# Reshaping a minibinder against a bacterial heme-binding protein

The binder covered an exposed strand edge and the neighbouring helix face on a heme-binding protein from a Deltaproteobacteria bacterium. The strand offered backbone hydrogen bonds, while the helix presented a mix of nonpolar, polar and acidic side chains.

Target sequence: MSSKSSATHVNPLGGTMQSQLSLGLEEAQRAIAAVFEQAAKDGRAVAVAVVDNHGELIACARMNGAHARVLRHAIRKAHTAAIMGRDTTQFKKDMEAAGRILDDYGDPTLTTLQGGLVVRVDKQIVGAIASGGSPRMRDVEMAKIGLDAMGL

Starting 75-residue binder: SEDENVDLLFEVLGDEEKAKKFLKLIKKAGVVKATLNPIKKDENGNERRYLVTFEYDAKKGTLKQLSKIDLDANR

In silico complex, binder last:
Amino acid sequence: MSSKSSATHVNPLGGTMQSQLSLGLEEAQRAIAAVFEQAAKDGRAVAVAVVDNHGELIACARMNGAHARVLRHAIRKAHTAAIMGRDTTQFKKDMEAAGRILDDYGDPTLTTLQGGLVVRVDKQIVGAIASGGSPRMRDVEMAKIGLDAMGL
Amino acid sequence: SEDENVDLLFEVLGDEEKAKKFLKLIKKAGVVKATLNPIKKDENGNERRYLVTFEYDAKKGTLKQLSKIDLDANR
Repeated sequence: MSSKSSATHVNPLGGTMQSQLSLGLEEAQRAIAAVFEQAAKDGRAVAVAVVDNHGELIACARMNGAHARVLRHAIRKAHTAAIMGRDTTQFKKDMEAAGRILDDYGDPTLTTLQGGLVVRVDKQIVGAIASGGSPRMRDVEMAKIGLDAMGL
Repeated sequence: SEDENVDLLFEVLGDEEKAKKFLKLIKKAGVVKATLNPIKKDENGNERRYLVTFEYDAKKGTLKQLSKIDLDANR
């Protein structure tokens, strides 16, 4: 029999403390390394961005040969996925199903470009990742390679 | 020099092995620009977060810090 049954622990001043799990720099470095390793095998130059659970940048990098615009798009895709709580492909679908357009959100940092992937641990959003510089669905596949390398 | 590149990353990352590992990634993958968000402790033990952007010139083999933004300066 456990002696820990039923005890209720509360903050003696009231309230419930909050904590939030988020990606860190080591997860981001592993993801960037894995994406760039695959991009080199593909003979392609790409960019990657990893953001925390608030959509704020943890790390990003751009290979030689990838246009600077590609990195900016990757940052916006990862940011959008984190703050909207869904992959950018799904965000676009949900937005259109609701009869909205991107301008309705009034936030120029948002994008519906595909390739922004939410990163979750136990259903909790801990951040997001995106890649740019690959054709269409390959950006999604590249971001997934980075996500898988995080070791979550 | 490679020692200077490692020292620059060490100043930001605070760990020589992390600095060498990141420099190796930059060189192997042909990275030209990267941004890192290190968390450091100040003299009072408070966490300070920074965004530090680097540029790597593969022809010269030199890493240069382009900017450092203190994310906690206005909090």

The binder's first strand ran along target I58 to R62, and its second helix lay across target E26, Q29, A33 and F36. All structures were computed, and every binding outcome was predicted from them rather than measured.

## G30A

With G30A in place, predicted binding stayed level. Alanine kept this binder loop's backbone hydrogen bond to target N64, and its methyl group added no contact. Glycine was retained.

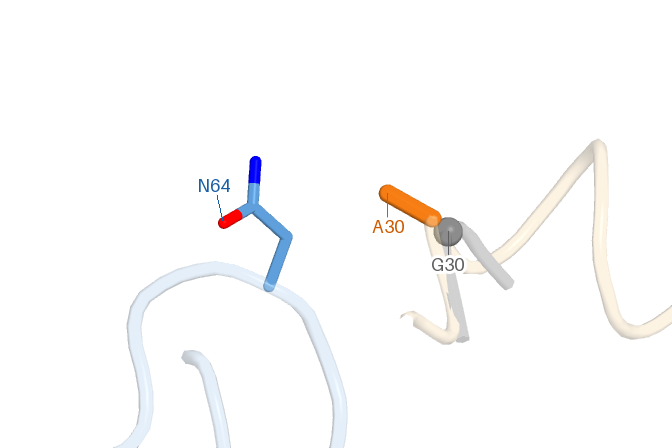
G30A beside target N64, with the old side chain gray, the new one orange and the target blue. Here and below, any dashes link polar atoms that lie close in one sampled model; the text follows the consensus of the predictions, so the two can differ.

## L25S

L25S likely made the binder looser than the starting design. Binder L25, on the second helix, had rested against target A33, whereas the mutant could not be placed reliably. Small, polar serine probably left that nonpolar patch uncovered.

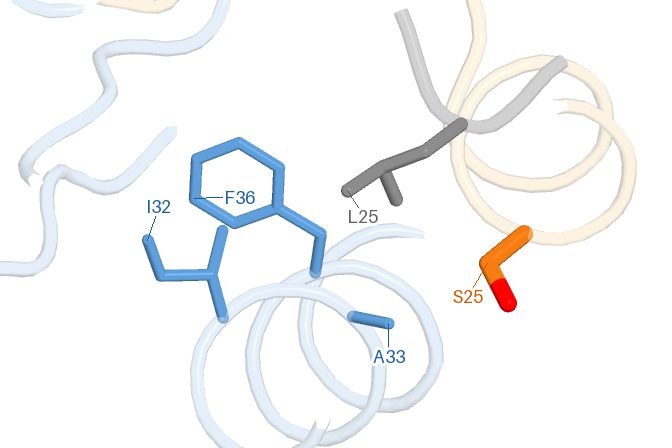
Binder L25S with target I32, A33 and F36.

## L25Q

The L25Q replacement reduced predicted affinity, and the binding arrangement was again uncertain. Glutamine is long enough to stand in for leucine, so the two mutants suggested that the surface around target A33 preferred a nonpolar partner. Leucine stayed.

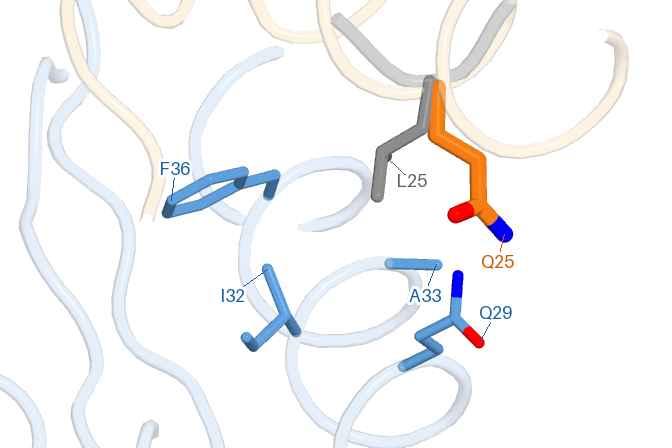
Binder L25Q overlaid on the earlier pose, near target Q29, I32, A33 and F36.

## K33P

The K33P mutant was dropped, as it was predicted to bind worse. Binder K33 had shared a backbone hydrogen bond with target R62. No dependable complex emerged, but proline lacks an amide hydrogen and restricts the backbone, so it plausibly disturbed strand pairing.

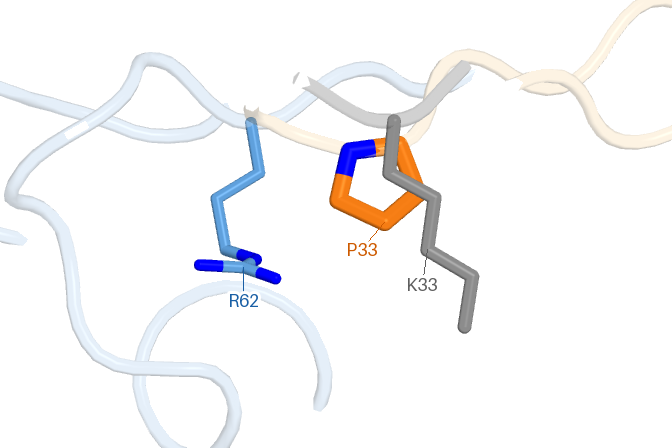
K33P overlaid on the earlier pose, beside target R62.

## A29V, V31F, A34Y and L51I

When A29V, V31F, A34Y and L51I were introduced, modelled binding weakened, and none was kept. Binder A29 and V31 had met target F36, binder A34 sat against target A61, and binder L51 grazed target L57. The mutant's placement was unresolved. Two new aromatic rings may have crowded the interface, though no replacement was isolated.

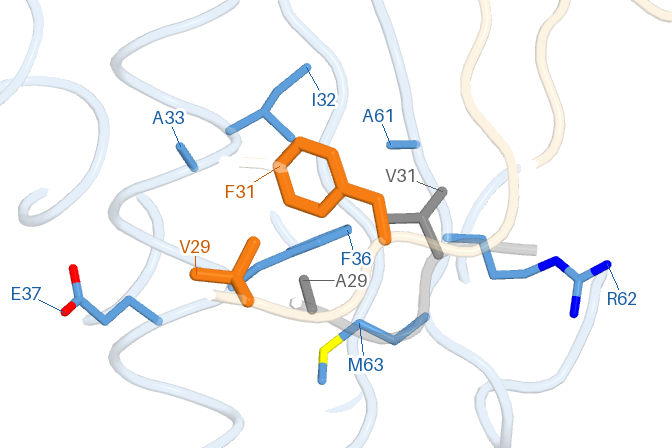
V31F and A29V among target residues including F36, A61 and M63.

## A29Y

With A29Y in place, predicted binding rose. Alanine, at the end of the binder's second helix, had reached only target F36, while tyrosine also lay against target E37 and A40. Its broad ring probably helped by covering more of the target helix. Binder L13 also gained contact with target L25, and this became the best design so far.

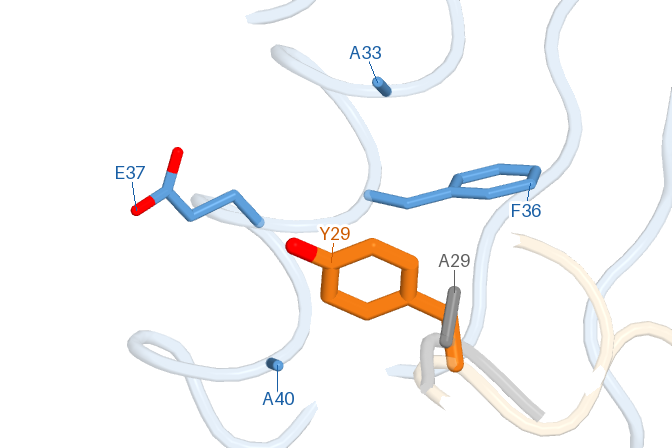
A29Y with target A33, F36, E37 and A40.

## F22N, Y29V, K33Y and T35M

F22N, Y29V, K33Y and T35M likely made the binder far looser than the best design so far, and were discarded. They removed the rings that met target Q29 and F36 and altered strand residues paired with target R62 and C60. Lost aromatic packing was a plausible cause, but no trustworthy structure was available to check.

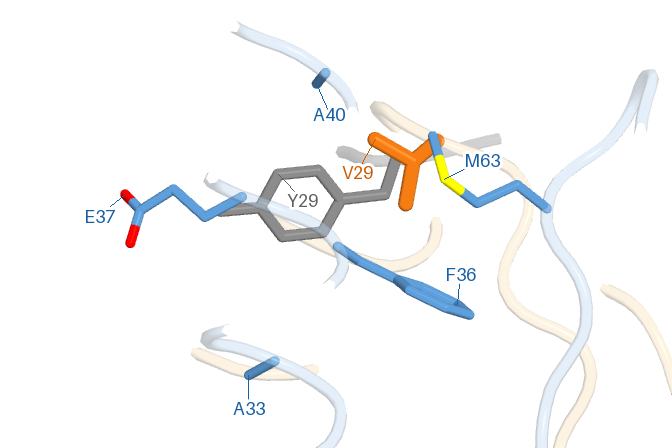
Y29V with target A33, F36, E37, A40 and M63.

## K21A

The K21A replacement was neutral for predicted affinity and was not kept. Neither residue at this second-helix position touched the target consistently. Binder L36 picked up contact with target L25, without evident benefit.

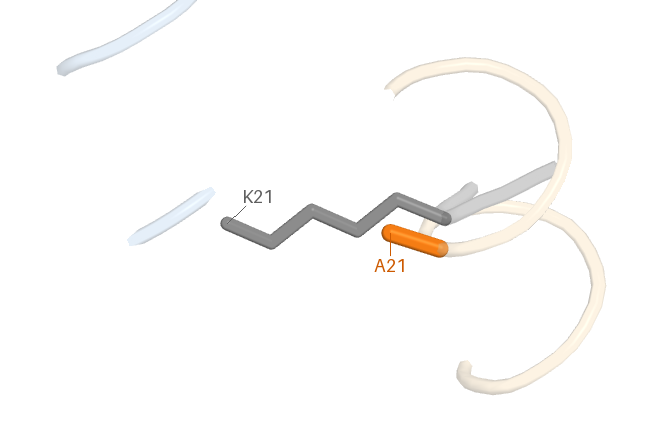
K21A, with no target residue near enough to draw.

## G30N, K33L, N37Q and Q65E

The mutant carrying G30N, K33L, N37Q and Q65E was a keeper, predicted to bind better. Binder N30 held the backbone bond to target N64 and added packing there. Binder L33 stayed paired with target R62 while removing a positive charge beside that arginine, which may have eased repulsion.

Binder Q37 preserved hydrogen bonds to target L57 and I58 but no longer packed against the former, and binder position 65 still had no steady contact. Elsewhere, binder L36 gained packing with target L25, while binder K18 and L25 lost theirs with target E26 and I32, respectively. No single replacement could be credited, and all four joined A29Y.

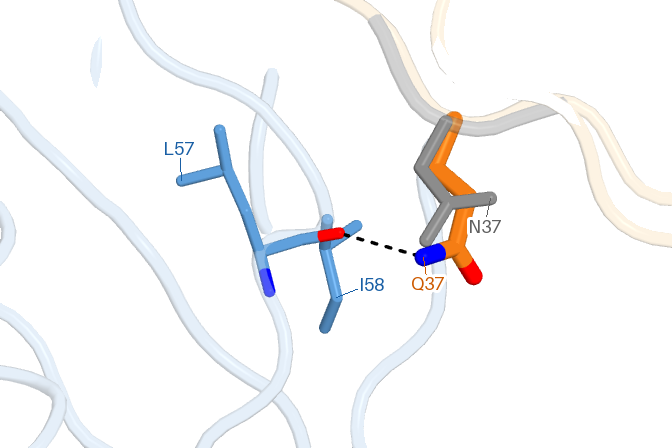
N37Q with target L57 and I58.

## Y29K, V32I, L33Y and Q37T

When Y29K, V32I, L33Y and Q37T entered the best design so far, computed binding weakened sharply, and the set was rejected. Lysine replaced the ring spanning target F36, E37 and A40, and three residues along the paired strand changed with it. Without a credible bound structure, the contacts could not explain which mattered.

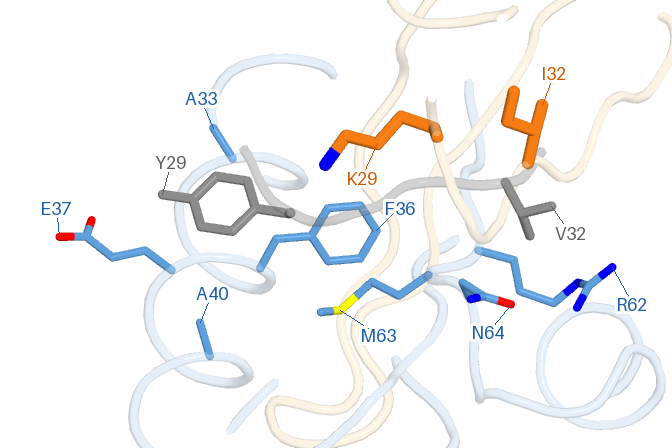
Y29K and V32I overlaid on the earlier pose, near target residues including F36, E37, R62 and N64.

## L13A, A34G, L36V and Q37M

With L13A, A34G, L36V and Q37M in place, predicted binding fell steeply. Binder A13 only brushed target L25, and binder position 36 left that leucine for target L57. Binder G34 exchanged packing against target A61 for a backbone bond to target C60, but binder positions 33, 35 and 37 lost their hydrogen bonds to the target strand. New contacts from binder K18 apparently could not offset the frayed pairing and thinner packing, and the set was dropped.

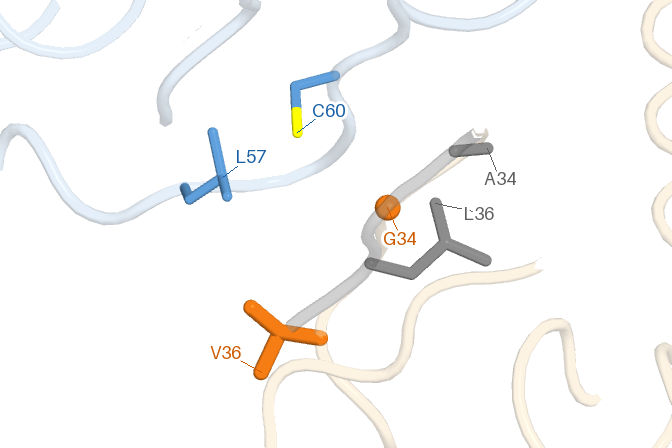
L36V and A34G near target L57 and C60, with the old binder overlaid on the new pose.

## K18S

K18S likely made the binder much looser, so lysine stayed. Binder K18 had only skimmed target E26 in the best design so far, and serine made similarly faint contacts with target L25 and E26. However, the binder shifted, bringing its D15 near the like-charged target E26 and losing contacts with target R62 and N64. The lysine's charge may have helped orient the binder beside this acidic spot.

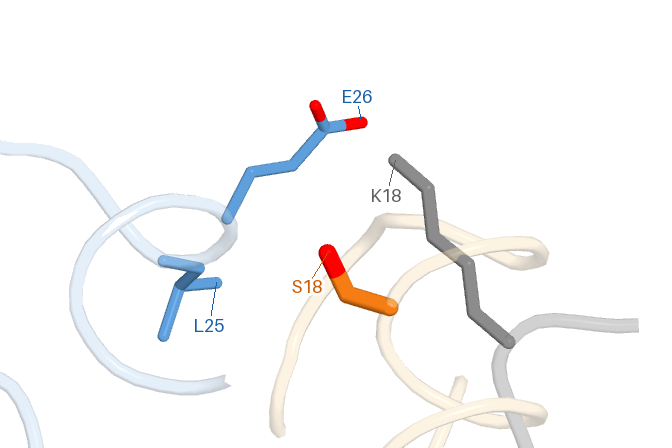
K18S with target L25 and E26.

## F22L, N30K, V31L and L51V

Together, the F22L, N30K, V31L and L51V replacements greatly reduced predicted affinity and were set aside. The original residues had contacted target Q29, N64, F36 and L57, respectively. The mutant found no convincing placement, leaving the cause open, even though three of the changes preserved nonpolar character.

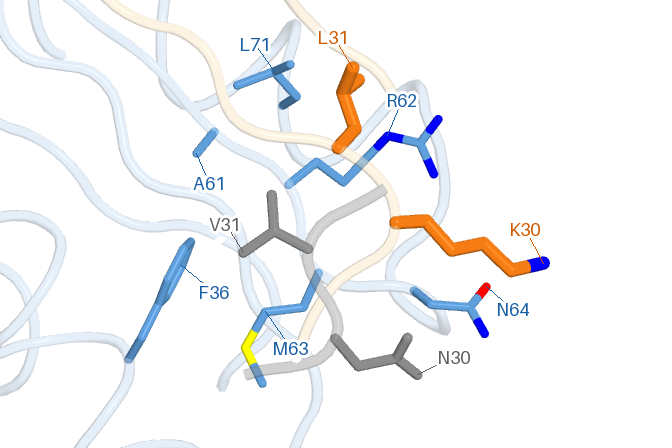
V31L and N30K overlaid on the earlier pose, near target residues including F36, M63 and N64.

## N30D, V31A, V32T and L33A

The mutant with N30D, V31A, V32T and L33A was dropped for weaker predicted binding. Binder D30 kept its contacts with target N64, but binder T32 lost packing there. Binder A31 scarcely reached target F36, and binder A33 traded its backbone bond with target R62 for contact with target A61. Binder Y29 also left target E37 and A40 for M63, suggesting that this segment helped seat the tyrosine.

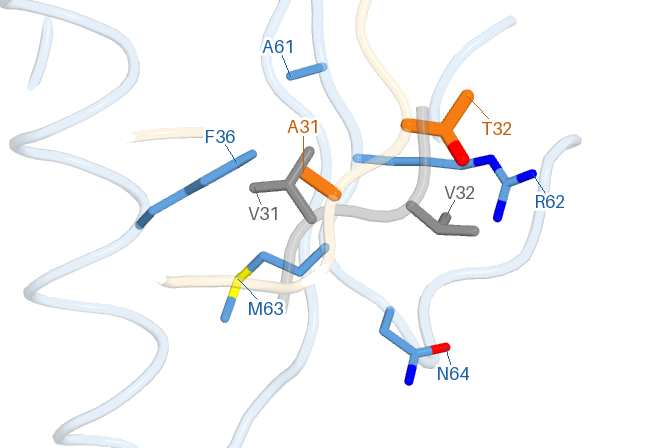
V32T and V31A with target F36 and A61 through N64.

## L13F

When L13F was introduced into the best design so far, modelled binding improved greatly. Leucine, on the binder's first helix, had touched target L25 alone, whereas phenylalanine also reached target Q29. Binder L25 regained contact with target I32. The larger ring probably filled space against the target helix, and it was carried forward.

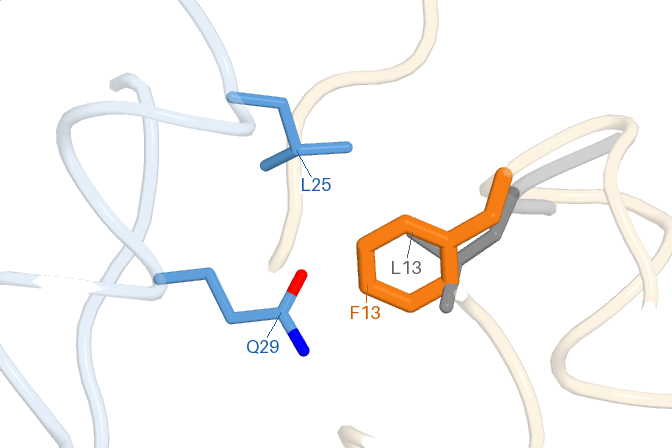
L13F with target L25 and Q29.

## T35V

With T35V in place, predicted binding fell sharply. Valine kept the backbone bond to target C60 and contact with target L57, and added packing against C60. Yet binder F13 lost target Q29, and binder A34 lost target A61. Swapping a hydroxyl for a methyl may have nudged the interface, although the local contacts did not explain so large a loss. Threonine stayed.

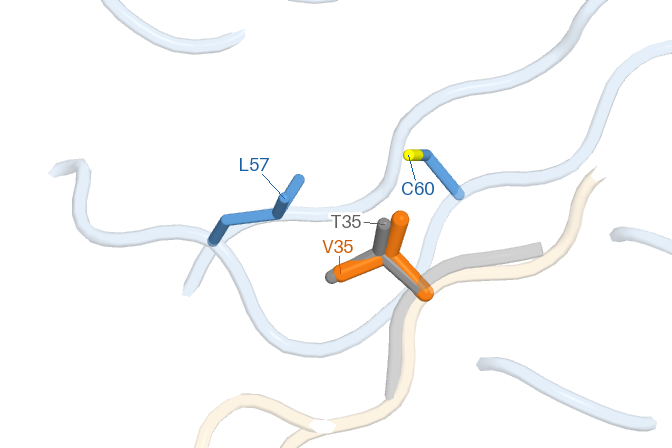
T35V with target L57 and C60.

## The design with L13F, A29Y, G30N, K33L, N37Q and Q65E

Best design overall: SEDENVDLLFEVFGDEEKAKKFLKLIKKYNVVLATLQPIKKDENGNERRYLVTFEYDAKKGTLKELSKIDLDANR

It was predicted to bind far better than the start, and its interface was modelled with confidence.

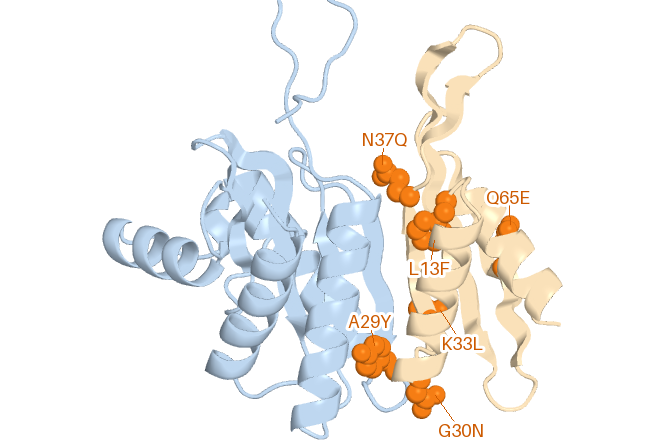
The final complex, with the target pale blue, the binder pale orange and side chains changed from the start as orange spheres.

Against the target helix, the predictions favored aromatic rings at binder positions 13 and 29, the two gains traced to single replacements, with nonpolar leucine at 25. They also favored binder K18, which formed a salt bridge with target E26 in the final model. Binder F22 and V31 added packing but were only changed in groups.

Along the target strand, the predictions favored intact backbone pairing across binder positions 30 to 37, with threonine at 35 and, less certainly, uncharged leucine at 33 beside target R62. They disfavored proline at binder position 33, valine at 35, polar residues at 25, serine at 18, and combinations that removed the ring at 29 or trimmed several packing side chains at once.